Designing a small binder for heat-shock protein 15

How does a small protein grip a surface that mixes positive charge with exposed hydrophobic groups? The site on heat-shock protein 15 offers lysine and arginine beside leucine, phenylalanine and tryptophan, so a partner must cover the greasy parts while accommodating the charged ones.

The target sequence is: MSETTRIDKWLWAARFFKTRSLATNAIELGRALQNGQRVKPAHNVKVGDMIEVQQAEQVWQLRVLRILETRGSATIAQTMYEETAESAAKRAKAAEDRKYFREPTAAMTGRPTKRDRRQLDLTHSQD

The starting binder, a helical protein of 63 residues, is: SILAIFRRLKEMSDDKLLYYLNENYDYFKRIAVALGVVPPSSSDDDDGFSLATFKRLIARVAQ

The structures here, and every statement about binding, come from computation rather than experiment. Each candidate is compared with the baseline, the best design up to that point.

What happens with L3I, D15K and D26K together? Computed binding goes down. The binder's Asp15 forms a salt bridge with target Arg31, and its Asp26 with target Lys18. Lys15 instead puts like charges together, Lys26 has no stable contact, and position 3 shifts from target Thr123 to Gln119. The charge reversals are the likely cost, though neither is tested alone.

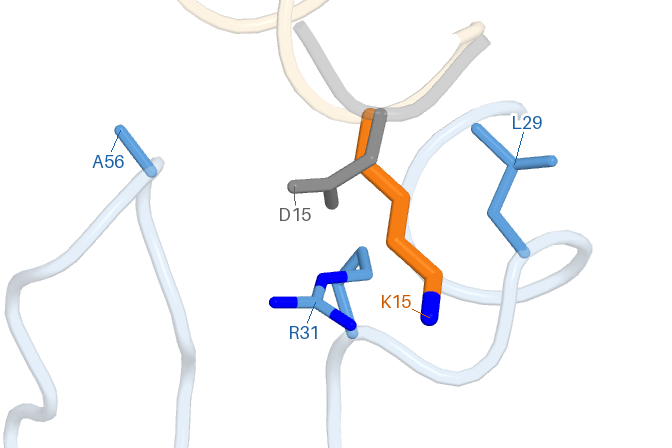
D15K beside target Leu29, Arg31 and Ala56, with the old side chain gray, the new one orange and target residues blue. Throughout, dashed lines are the polar contacts of just the one model drawn; only those that persist from model to model count as bonds in the text.

What does N24L do by itself? It brings a large predicted loss. The binder's Asn24, in the loop between helices 2 and 3, rests against target Met108, but with leucine the complex cannot be modelled reliably. Leucine might seem a natural partner for methionine, yet the loop may need a small polar residue to hold its shape.

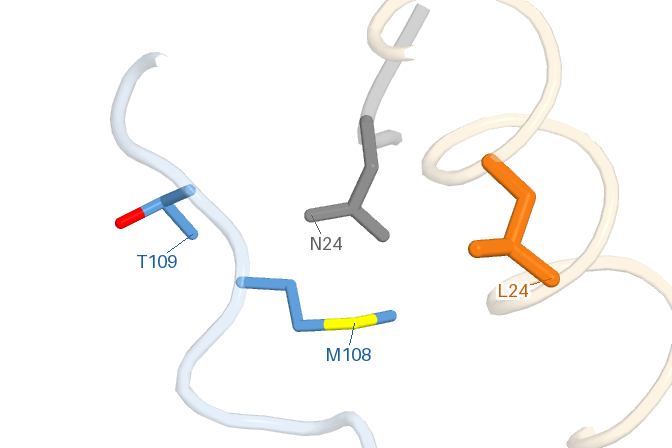
An overlay of N24L near target Met108 and Thr109.

How do S1P, S50M and L51Y fare? They are strongly disfavored by the calculation. The binder's Leu51, in helix 4, lies against target Asn25 and hydrogen-bonds to it through the backbone. Tyr51 keeps the contact but not the bond, and binder Leu18 loses target Leu22. Pro1 and Met50 offer little contact, and a new one between binder Met12 and target Pro104 does not compensate. The bulkier ring may disturb the fit.

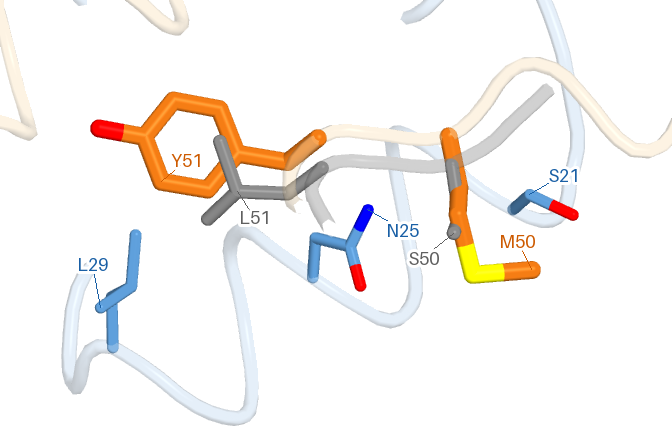
L51Y and S50M with target Ser21, Asn25 and Leu29.

And Y19E with D44R and S50R? Computed binding falls sharply, and no dependable pose emerges. In the baseline, binder Tyr19 lies against target Gln55 and Ala56, while loop positions 44 and 50 only graze the target. Losing the ring could matter, as could bringing arginines to a basic surface.

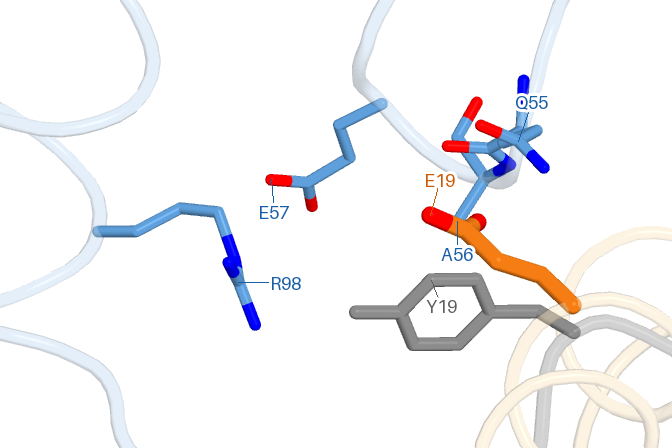
An overlay of Y19E near target Gln55, Ala56, Glu57 and Arg98.

What about L21M, Y25K and V61I? The predicted loss is large, and the binder's placement becomes uncertain. Its Leu21 and Tyr25 both cover target Leu22, with Tyr25 also meeting Lys18 and Thr19, whereas its Val61 is peripheral. Lysine at 25 would replace a broad ring with positive charge beside another lysine, a plausible but unisolated cause.

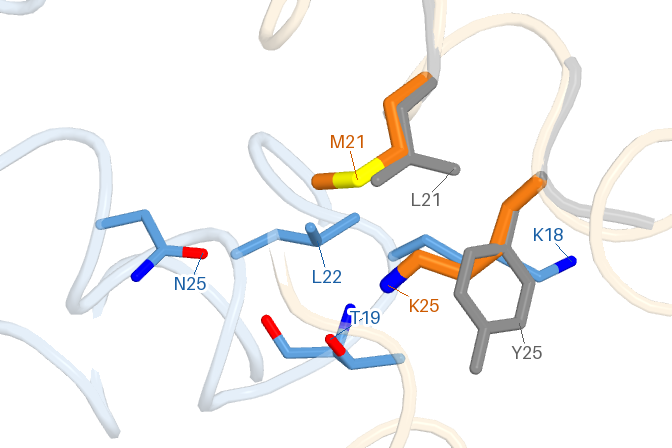
An overlay of Y25K and L21M with target Lys18, Thr19, Leu22 and Asn25.

Does one extra methylene matter, as in D45E? The mutation is favored by the calculation. The binder's Asp45, in the loop before helix 4, rests on target Trp12. Glu45 keeps that contact and adds packing, a salt bridge and a backbone-to-backbone hydrogen bond with target Arg20. The longer side chain apparently brings the charge within reach. This candidate becomes the baseline.

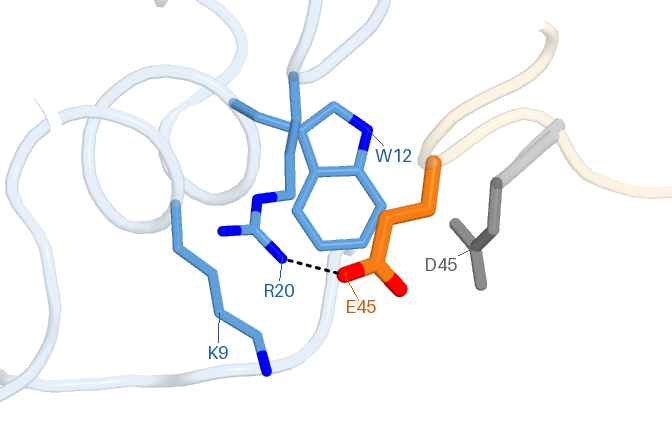
D45E with target Lys9, Trp12 and Arg20.

What follows from D14N, D44N and R60M? A predicted loss. Binder position 14 still meets target Leu29, and position 44 remains marginal. In helix 4, Arg60 has a hydrogen bond to target His124 and a salt bridge to Asp127, whereas Met60 merely leans on His124. Those lost bonds, or the removal of acids near a basic site, could be responsible.

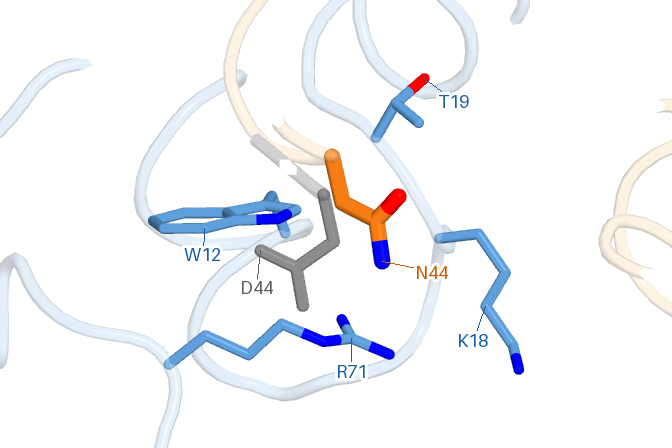
D44N with target Trp12, Lys18, Thr19 and Arg71.

How does the combination of D14S, Y25E and Q63R compare? It is heavily disfavored by the calculation, with no trustworthy pose. The binder's Asp14 normally contacts target Leu29, while its Gln63 hardly participates. Glu25 might be expected to suit target Lys18, but it gives up the ring over Leu22. Since both charges fare badly at 25, the ring probably matters, although other mutations accompany each.

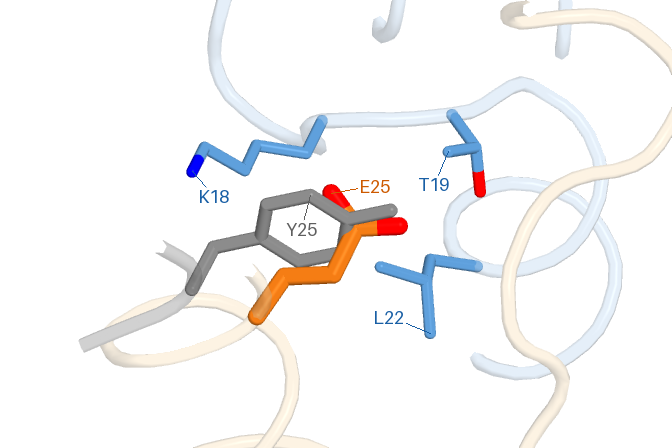
Y25E with target Lys18, Thr19 and Leu22.

What comes of L3F, D15E and Q63H? Computed binding is essentially unchanged, so the baseline stays. The binder's Phe3 spreads over target Gln119, Leu120 and Thr123, where leucine only brushes Gln119. Its Glu15 still touches target Arg31 but loses the salt bridge, and His63 makes no lasting contact. The effects may cancel, and lengthening an acid evidently does not always improve its pairing.

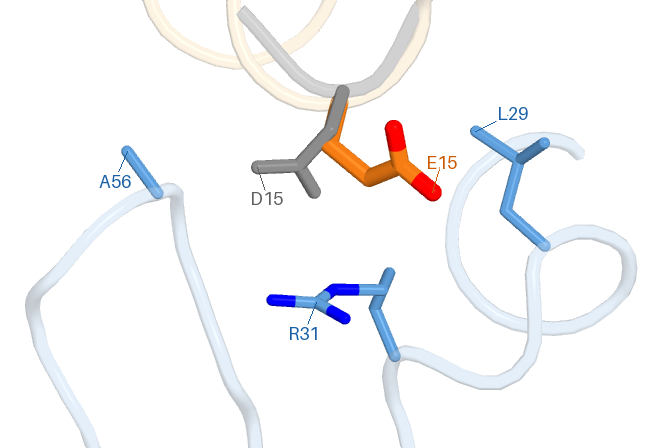
D15E with target Leu29, Arg31 and Ala56.

Where do I5L, L17Q and N24L lead? To a large predicted loss, without a reliable complex. In the baseline, binder Ile5 meets target Ala107 and Met108, Asn24 also meets Met108, and Leu17 stays clear of the target. N24L is damaging alone, so this result says little about its companions.

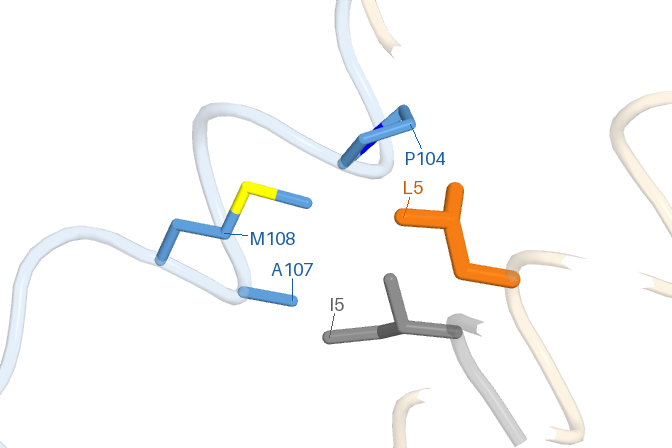
An overlay of I5L near target Pro104, Ala107 and Met108.

What is the effect of L21Y alone? Computed binding drops steeply. The binder's Leu21, in helix 2, sits against target Leu22, and tyrosine leaves the model without a convincing pose. This leucine pairing probably has no room for a large ring with a polar tip.

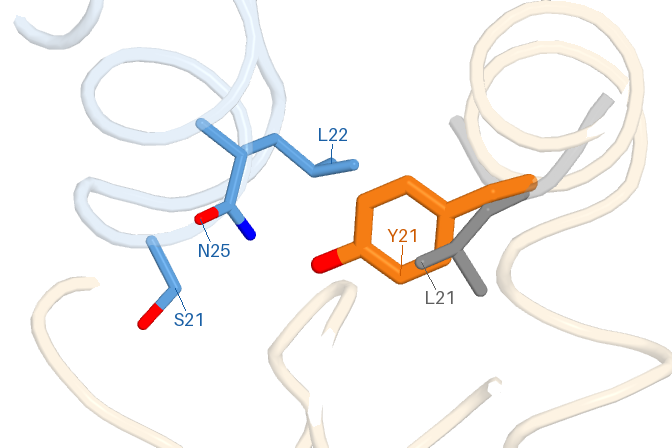
L21Y with target Ser21, Leu22 and Asn25.

What does the charge reversal K16E do? The calculation shows no real change, and the mutation is not kept. Neither residue at this helix 2 position holds a target contact. Elsewhere, binder Tyr20 gains contact with target Thr105, and binder Asp44 a salt bridge with target Arg71, without predicted benefit. Negative charge seems to count only in the right place.

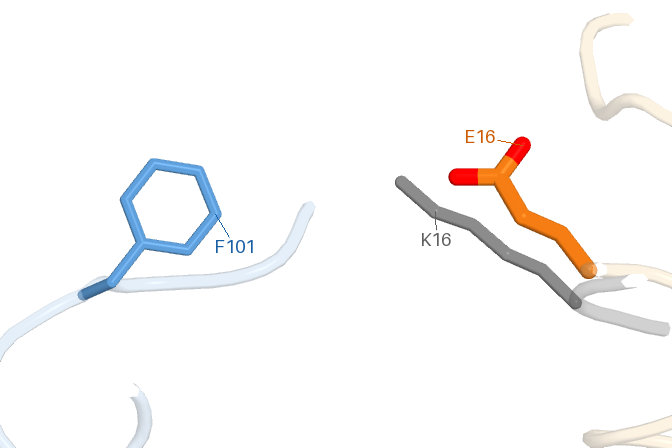
K16E with target Phe101.

How about I5L, N24D and S50D? Together they give a predicted gain and become the baseline. Binder positions 5 and 24 both release target Met108, position 5 also leaves Ala107, and Asp50 only skims target Ser21, Leu22 and Asn25. These contacts do not explain the gain. The added acids may complement the basic target, but no single mutation can take the credit. Since the Met108 contact is dispensable here, its loss is unlikely to explain N24L.

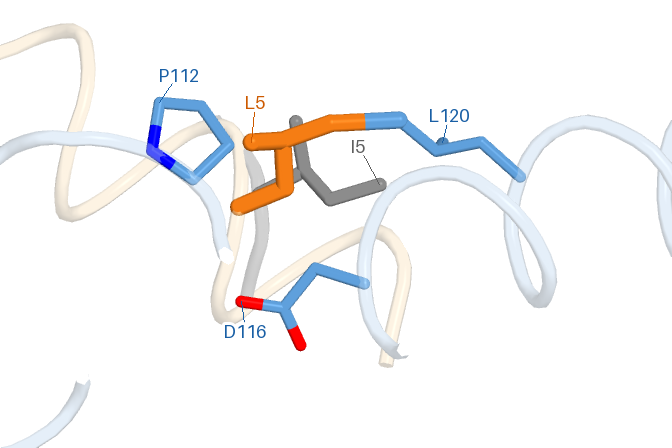
An overlay of I5L near target Pro112, Asp116 and Leu120.

What happens on adding M12Q, D26E and F49H? Computed binding goes down and the pose moves. Binder position 12 remains out of contact, Glu26 loses the faint touch on target Lys18, and position 49 still grazes target Leu22. Binder Asp24 gains a salt bridge to target Arg111, and binder Tyr27 reaches target Arg117. The contacts give no clear cause, though replacing hydrophobic residues may unsettle the binder itself.

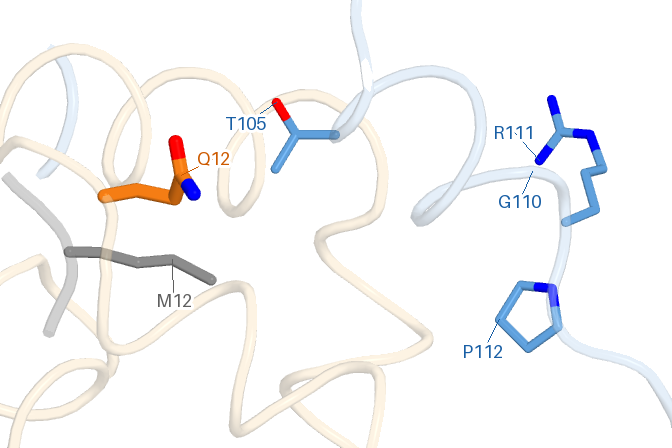
M12Q with target Thr105, Gly110, Arg111 and Pro112.

And I2V, Y20V and E45R? They are disfavored by the calculation, and the binder shifts. Its Glu45 by now forms salt bridges with target Lys9 and Arg20, but Arg45 retains only the Trp12 contact. Binder Asp46 loses its hydrogen bond to target Ser21, Val2 loses target Leu120, and position 20 stays uninvolved. The charge reversal is the likeliest cause, in keeping with D45E.

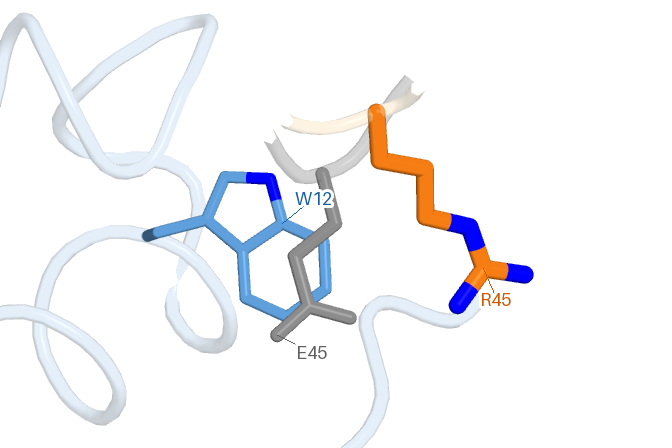
An overlay of E45R beside target Trp12.

What do L18F, Y20Q and R30T bring? A large predicted loss. The binder's Leu18 fits against target Leu22, Asn25 and Ala26, and Phe18 additionally reaches Phe17, Leu29 and Arg31. Binder Gln20 hydrogen-bonds to target Thr105, and binder Thr30 meets target Pro112. However, binder Asp14, Asp15 and Tyr19 lose their packing against target Leu29, Arg31 and Gln55 respectively, although Asp15 gains a backbone hydrogen bond to Arg31. The larger ring may wedge its neighbors away.

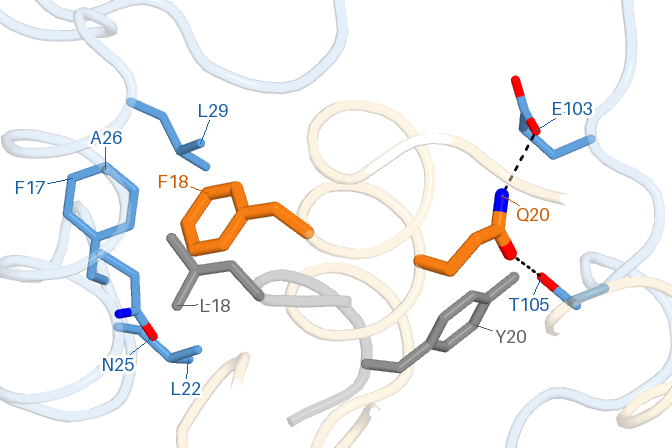
L18F and Y20Q with target Phe17, Leu22, Asn25, Ala26, Leu29, Glu103 and Thr105.

The best design therefore carries D45E, I5L, N24D and S50D. Its computed binding is far better than that of the start, and its interface is predicted with confidence.

Its sequence is: SILALFRRLKEMSDDKLLYYLNEDYDYFKRIAVALGVVPPSSSDEDDGFDLATFKRLIARVAQ

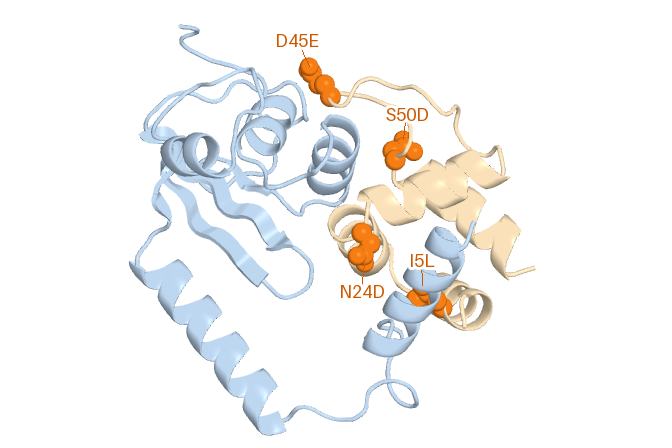
The final complex, with the target pale blue, the binder pale orange and the side chains that differ from the start as orange spheres.

So what does this target want? The predictions favor a close hydrophobic fit around target Leu22, supplied by binder Leu18, Leu21 and Tyr25, with binder Tyr19 against target Gln55 and Ala56. Polar anchors surround it: binder Asn22 bonds to the backbone of target Phe16 and Lys18, binder Asp46 to target Ser21, and the backbone of binder Leu51 to target Asn25. The predictions also favor acids of suitable length, with binder Asp15 facing target Arg31 and binder Glu45 reaching target Lys9 and Arg20.

They argue most directly against tyrosine at binder position 21 and leucine at 24. Less certainly, because the mutations come in groups, they disfavor larger rings at 18 and 51, charged replacements for the tyrosines at 19 and 25, and positive charge at 15 or 45.